Editing a nanobody against chorismate mutase

Target, chorismate mutase from Methanomicrobia: MDLSAVREEIRKIDLKIAELIKARTDLAIHVYKAKKEQNFAIVDNKQVEDVLRRAEEFAIANGLNSDAMKRIFEILIEMNTDEQERFLREGIE

Starting nanobody, numbered sequentially along the chain: QVQLQESGGGLVQAGGSLRLSCAASGSIYSMKYITWYRQAPGKQREWVATMKEGEKAYYASSVEGRFTLSRDNAKNTVYLQMNSLKPEDTAVYYCNLREKVRYYWGQGTQVTVSS

Folding the sequences together gives this model.
Amino acid sequence: MDLSAVREEIRKIDLKIAELIKARTDLAIHVYKAKKEQNFAIVDNKQVEDVLRRAEEFAIANGLNSDAMKRIFEILIEMNTDEQERFLREGIE
Amino acid sequence: QVQLQESGGGLVQAGGSLRLSCAASGSIYSMKYITWYRQAPGKQREWVATMKEGEKAYYASSVEGRFTLSRDNAKNTVYLQMNSLKPEDTAVYYCNLREKVRYYWGQGTQVTVSS
Repeated sequence: MDLSAVREEIRKIDLKIAELIKARTDLAIHVYKAKKEQNFAIVDNKQVEDVLRRAEEFAIANGLNSDAMKRIFEILIEMNTDEQERFLREGIE
Repeated sequence: QVQLQESGGGLVQAGGSLRLSCAASGSIYSMKYITWYRQAPGKQREWVATMKEGEKAYYASSVEGRFTLSRDNAKNTVYLQMNSLKPEDTAVYYCNLREKVRYYWGQGTQVTVSS
């Protein structure tokens, strides 16, 4: 497989990653609404640590850099949290 | 390691005022993303107000117009000015700092409003 063909396969994978990130971030409205119904009951770092732990475990099991995987998921969580905070500021029901 | 300390709570008559403080102890941080919550006896903790650096603070409808957030960057401290207090404001008030994806809590400060 030449370099051009490899780059095309990477581009296809990148599009799938982007679509999944969008789908994941779109769930922020549902998380926000659930928290709002509970009067924004205490934010629990345990859920964040569970997500990051699962990401690290997956990376280790599959020969990936676990620190890099953790950083990726930290960004994904941040994107989701930022949307929830925006909904709060805008008064979204 | 970041630790938060709330102070300024106490007993006050209805219609009175209190100013709560939230200060970081330990190594860093800027107090860029601070949220106040409160928890009355027998109730779930509820959101009160949020301040994010560079943006206007926003408040729960039950306190808007009566409570004001402010910040002193030199002291790395956030204040919650509480005016026109009502017995319904009686609660333990908690300061929360958001640092990227992690949240840090103080121990809380008791506010009691007598009628």

Every effect on binding described here, like every structure, comes from computation rather than experiment.

1. Q: The binder's Tyr103, in CDR3, rests against target Val43 and Thr81, and its backbone hydrogen-bonds to target Asn45. What happens to binding in the Y103F mutant? A: It is predicted to stay put, so the starting sequence remains the working design. Phe103 keeps the Asn45 and Thr81 contacts but loses Val43. The tyrosine hydroxyl seems to add little here.

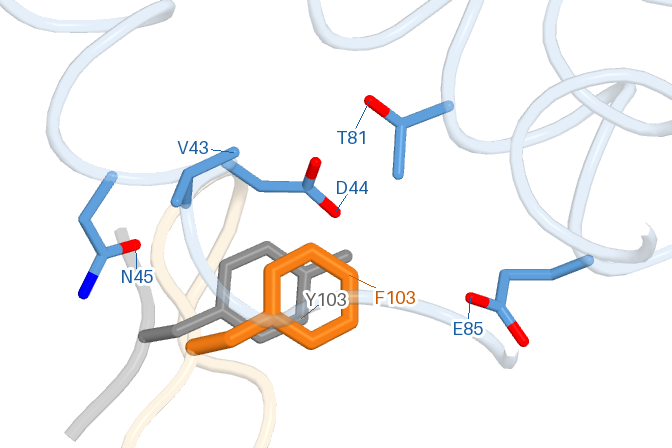
Y103F near target Val43, Asn45 and Thr81, with the old side chain gray, the new one orange and target residues blue. In every panel, a dashed line is a polar contact in that particular model; the description keeps to bonds found in a majority of the models.

2. Q: In CDR2, the binder's Tyr58 lies against target Arg89. Y58D would impair recognition of the target: true? A: Not true; predicted recognition improves, and the mutant becomes the working design. Asp58 forms a salt bridge with Arg89, which probably prefers an opposite charge to a ring. Elsewhere, binder Arg98 gains a salt bridge to target Glu85, which may also help.

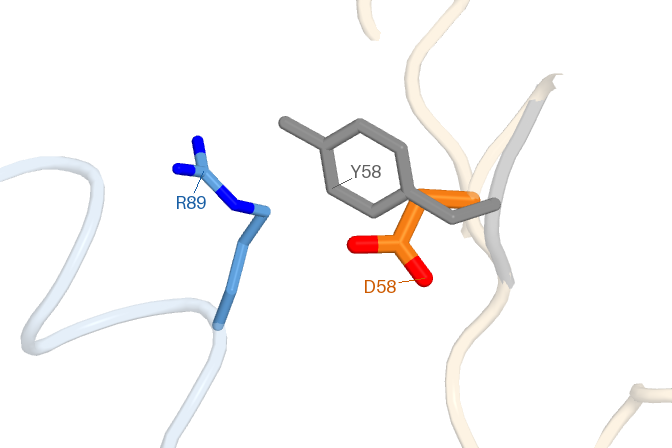
Y58D beside target Arg89, with the old binder laid onto the new pose.

3. Q: The binder's Arg102, in CDR3, touches target Asn45 and Val48 and forms a salt bridge with Glu49. Would R102W bind better or worse than the working design? A: Better, by prediction, and the edit is carried forward. Trp102 spreads across target Asn45, Val48, Glu49 and Leu52. Covering this partly hydrophobic stretch of helix with a broad ring appears to be worth more than the lost salt bridge.

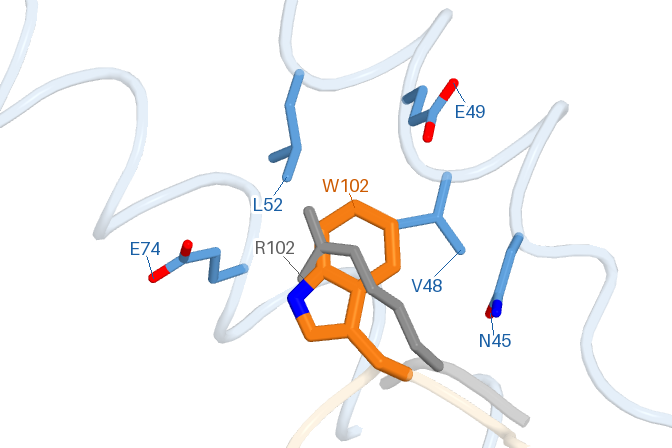
R102W with target Asn45, Val48, Glu49 and Leu52.

4. Q: The binder's Ile28, in CDR1, has no lasting contact with the target. What does I28L do to binding? A: Computed binding stays about level, and Ile28 remains. Leu28 does not engage the target either, so this similar side chain presumably leaves the interface as it was.

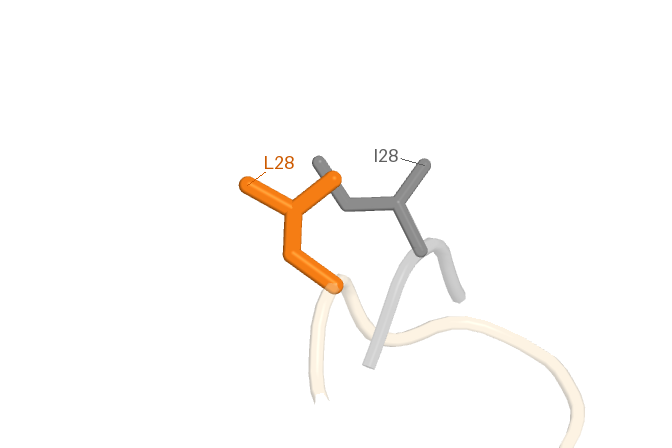
I28L, with no target residue close enough to be drawn.

5. Q: The binder's Lys100, in CDR3, holds no target residue steadily. Is it true that K100F would impair recognition? A: True; modelled recognition is impaired, and the edit is dropped. Phe100 does make new contacts, with target Glu74 and Glu78, but both are acidic. A greasy ring may shield them from water, whereas lysine could attract them even from a distance.

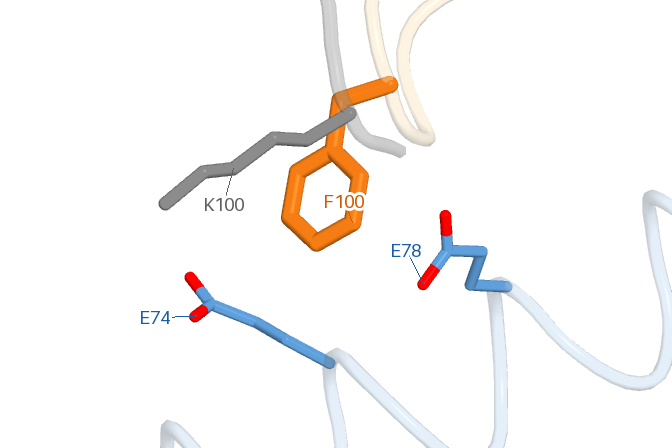
K100F near target Glu74 and Glu78.

6. Q: In CDR1, the binder's Tyr33 hydrogen-bonds to target Glu85. So does binder Tyr103, alongside its contacts with target Val43, Thr81 and Asn45. Would Y33Q with Y103E bind better or worse than the working design? A: Better, in the model, and both edits are kept. Gln33 still bonds to Glu85, while Glu103 retains the backbone bond to Asn45 and forms a salt bridge with target Lys35. Binder Gln39 also gains a hydrogen bond to target Asn39. The new charge pair is a plausible cause, but this mutant cannot separate the edits.

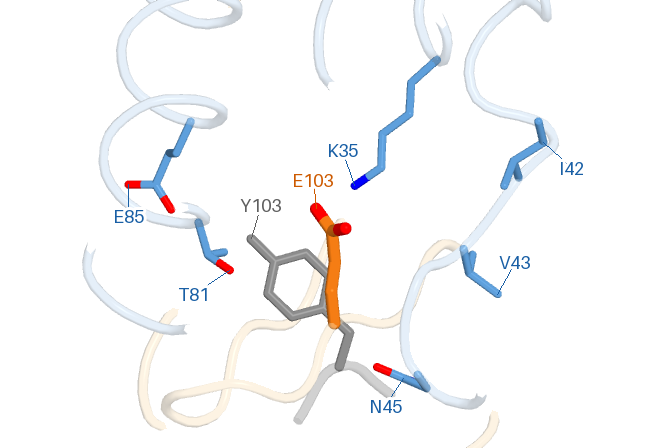
Y103E with target Lys35, Val43, Asn45, Thr81 and Glu85.

7. Q: The binder's Asp58 and Glu103 now pair with target Arg89 and Lys35, respectively. What happens to binding with D58Y and E103H together? A: It is expected to go down, so neither edit stays. Tyr58 leans on Arg89, and His103 touches target Val43 while keeping the backbone bond to Asn45. The lost salt bridges probably explain the decline, though each edit's share is unknown.

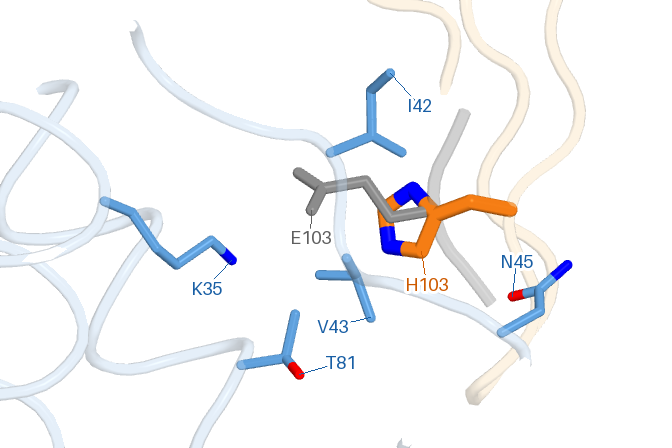
E103H with target Lys35, Val43 and Asn45.

8. Q: In the current working design, binder Lys100 just grazes target Glu78. On this background, K100F would impair recognition: true? A: True; predicted recognition suffers greatly, and Lys100 stays. Phe100 again meets target Glu74 and Glu78, and binder Glu103 loses its salt bridge to target Lys35. Besides suiting the acidic patch poorly, the ring may disturb the rest of CDR3.

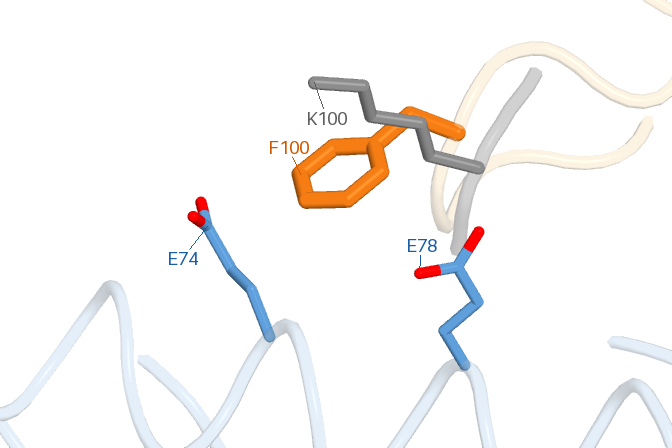
K100F beside target Glu74 and Glu78.

9. Q: The binder's Asp58 is paired with target Arg89. Would D58W bind better or worse than the working design? A: Far worse, by prediction, so it is set aside. Trp58 lies against Arg89, as tyrosine did, but has no charge to offer it. Aromatic rings can stack well with arginine, yet this site seems to favor the carboxylate over either ring.

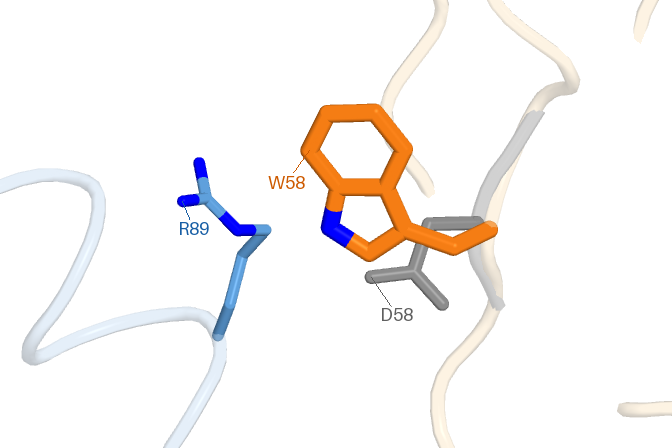
D58W beside target Arg89, with the old binder laid onto the new pose.

10. Q: The binder's Lys100 brushes target Glu78, and its Glu103 engages target Lys35 and Asn45. What happens to binding when K100F is combined with E103A? A: Computed binding falls steeply, and both edits are dropped. Phe100 sits against the same glutamates as before, while Ala103 keeps the backbone bond and touches target Val43 but cannot pair with Lys35. K100F is already costly alone, so the alanine's contribution cannot be read from this mutant.

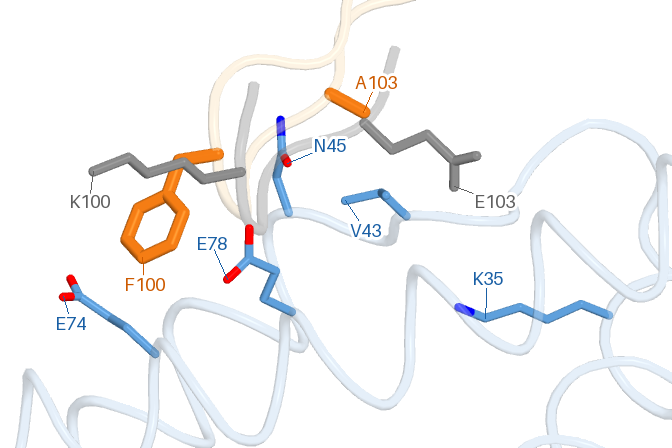
E103A and K100F with target Lys35, Val43, Asn45, Glu74 and Glu78.

11. Q: The binder's Gln33 hydrogen-bonds to target Glu85, and its Asp58 pairs with target Arg89. Would Q33Y with D58W impair recognition? A: Yes, severely in the model, and the working design stands. The binder shifts its pose, with Tyr33 bonding to target Asp82 and resting against Glu85, and Trp58 lying along Arg89. D58W alone brings a large predicted loss, so the tyrosine need not be responsible.

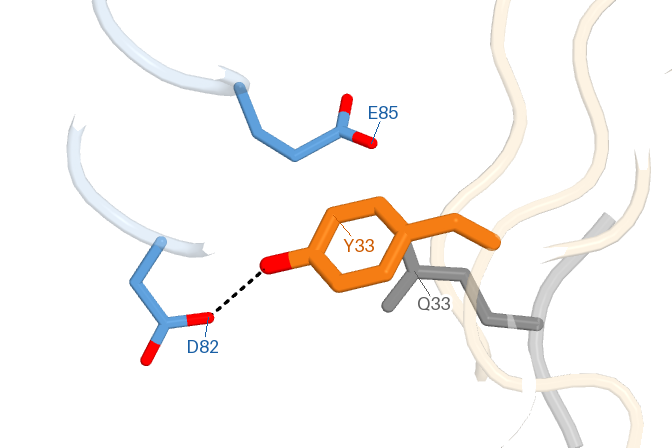
Q33Y with target Asp82 and Glu85.

12. Q: The binder's Glu103 reaches target Lys35 with its side chain and Asn45 with its backbone. Would E103H alone bind better or worse than the working design? A: It is predicted to bind far worse and is not kept. His103 preserves the backbone bond and touches target Val43, but a mostly neutral ring likely cannot replace the charge that Lys35 attracts. The contacts do not explain why the loss is milder when D58Y accompanies this edit.

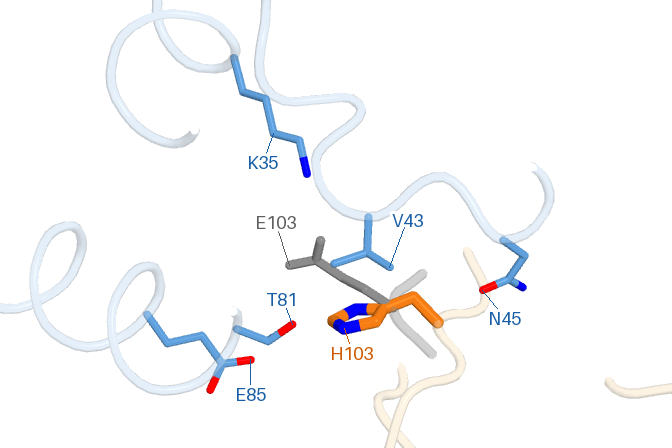
E103H near target Lys35, Val43 and Asn45.

13. Q: The binder's Gln33 donates a hydrogen bond to target Glu85. What does Q33Y alone do to binding? A: Predicted binding hardly moves, and Gln33 remains. Tyr33 also bonds to Glu85 and lays its ring against it, so either donor seems to serve. Since undoing Y33Q makes so little difference, the gain in mutant 6 can be traced mainly to Y103E.

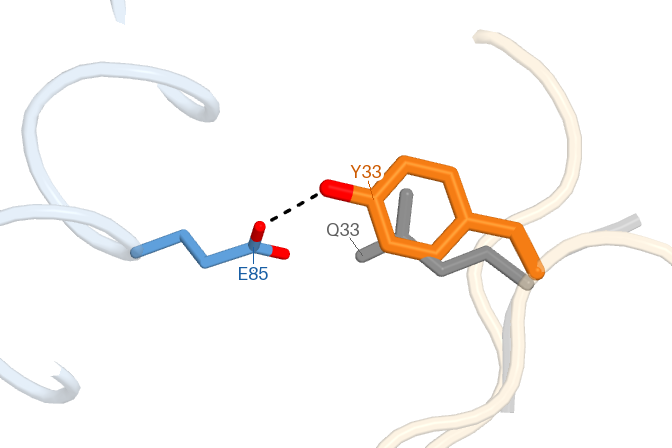
Q33Y beside target Glu85.

14. Q: The binder's Glu103 is anchored to target Lys35 and Asn45. E103A by itself would impair recognition: true? A: True; modelled recognition is badly impaired, and the glutamate stays. Ala103 touches target Val43 and keeps the backbone bond to Asn45, but the salt bridge is gone. Histidine and alanine differ greatly in size yet fare alike, which points to the missing charge as the cause.

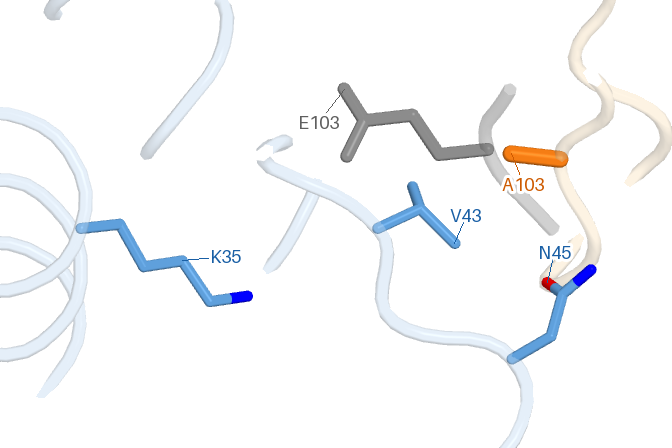
E103A with target Lys35, Val43 and Asn45.

15. Q: The binder's Arg98, in CDR3, forms salt bridges with target Asp82 and Glu85, lies against Thr81 and Asp82, and hydrogen-bonds to the backbone of Glu78. Would R98Q bind better or worse than the working design? A: Far worse, by prediction, and Arg98 is retained. The mutant cannot be placed on the target with confidence, so its contacts are unknown. A shorter, neutral side chain probably cannot hold this acidic face of the helix as arginine does.

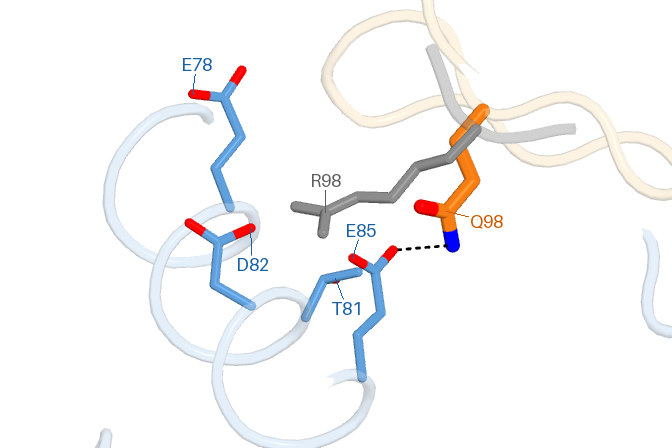
R98Q with target Glu78, Thr81, Asp82 and Glu85.

16. Q: The binder's Trp102 covers target Asn45, Val48 and Glu49, while its Glu103 engages target Lys35 and Asn45. What happens to binding with W102F and E103Y? A: It is expected to drop sharply, and neither edit is adopted. Phe102 touches the same residues as the tryptophan. Tyr103 keeps the backbone bond, meets target Ile42 and Val43 and hydrogen-bonds to Glu85, but gives up Lys35. That lost pairing is a likely cause, although the smaller ring at 102 may contribute.

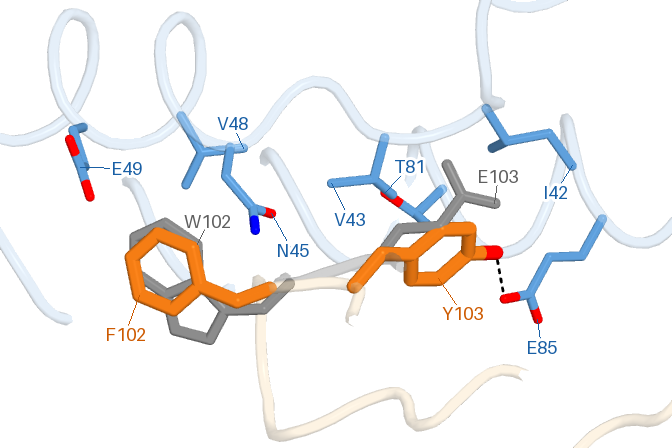
E103Y and W102F with target Ile42, Val43, Asn45, Val48, Glu49 and Glu85.

17. Q: The binder's Arg98 holds target Glu78, Thr81, Asp82 and Glu85, and its Glu103 holds target Lys35 and Asn45. Is it true that R98K with E103N would impair recognition? A: True; computed recognition is much poorer, so both edits are discarded. Lys98 preserves the salt bridges to Asp82 and Glu85 but loses arginine's packing and its bond to the Glu78 backbone. Asn103 keeps the Asn45 bond and touches target Val43, without pairing with Lys35. Either edit, or both, could be responsible.

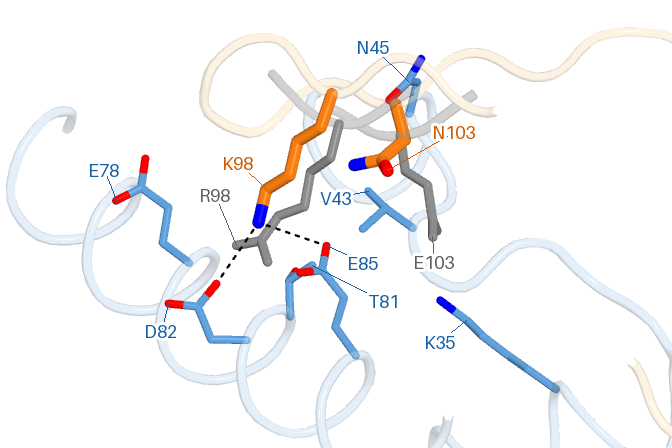
R98K and E103N with target Lys35, Asn45, Glu78, Asp82 and Glu85.

18. Q: The binder's Lys56, in CDR2, makes no stable contact with the target. Would K56N bind better or worse than the working design? A: Neither; predicted binding is about the same, and Lys56 stays. Asn56 also finds no partner, so this position probably lies outside the interface.

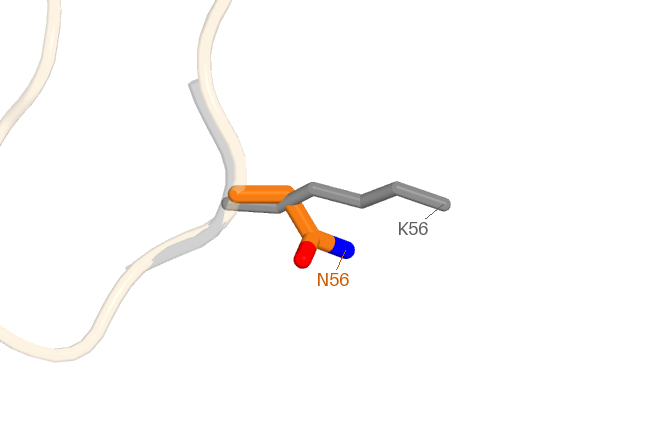
K56N, with no target residue near enough to be drawn.

19. Q: The binder's Glu103 pairs with target Lys35 and bonds through its backbone to Asn45. What happens to binding in the E103D mutant? A: It falls a long way in the model, and Glu103 is kept. Asp103 retains the backbone bond and touches target Val43, but forms no salt bridge despite its negative charge. Being one methylene shorter, it probably cannot reach Lys35, so length appears to matter along with charge.

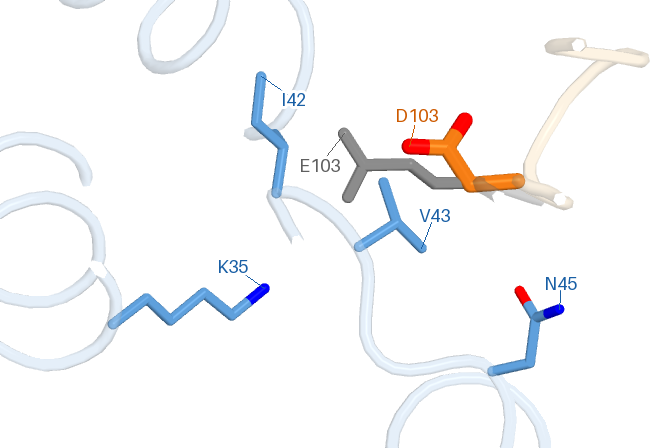
E103D with target Lys35, Ile42, Val43 and Asn45.

The best design overall is mutant 6, which carries Y33Q, Y58D, R102W and Y103E. It is predicted to bind far better than the starting nanobody, with moderate confidence in the modelled interface.

Final sequence: QVQLQESGGGLVQAGGSLRLSCAASGSIYSMKQITWYRQAPGKQREWVATMKEGEKADYASSVEGRFTLSRDNAKNTVYLQMNSLKPEDTAVYYCNLREKVWEYWGQGTQVTVSS

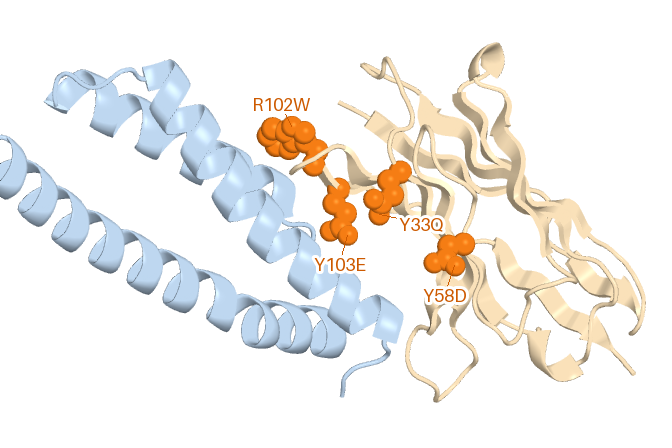
The whole final complex, with the target pale blue, the binder pale orange and the side chains that differ from the start as orange spheres.

What does this target want from a binder? The predictions favor opposite charges placed within reach of its own: glutamate at binder position 103 for target Lys35, aspartate at 58 for target Arg89, and arginine at 98 for target Asp82 and Glu85. They also favor tryptophan at 102, spread over target Asn45, Val48 and Glu49. At 33, glutamine and tyrosine serve about equally as hydrogen-bond donors to target Glu85. Binder Val101 and the framework residues Tyr37, Gln39, Arg45, Trp47 and Trp105 complete the modelled interface, but their preferences are untested.

The predictions disfavor neutral or shorter side chains at 103, aromatic rings at 58, glutamine at 98, and phenylalanine at 100, where it meets the target's acidic Glu74 and Glu78. The edits tried away from the interface, at 28 and 56, bring no predicted gain.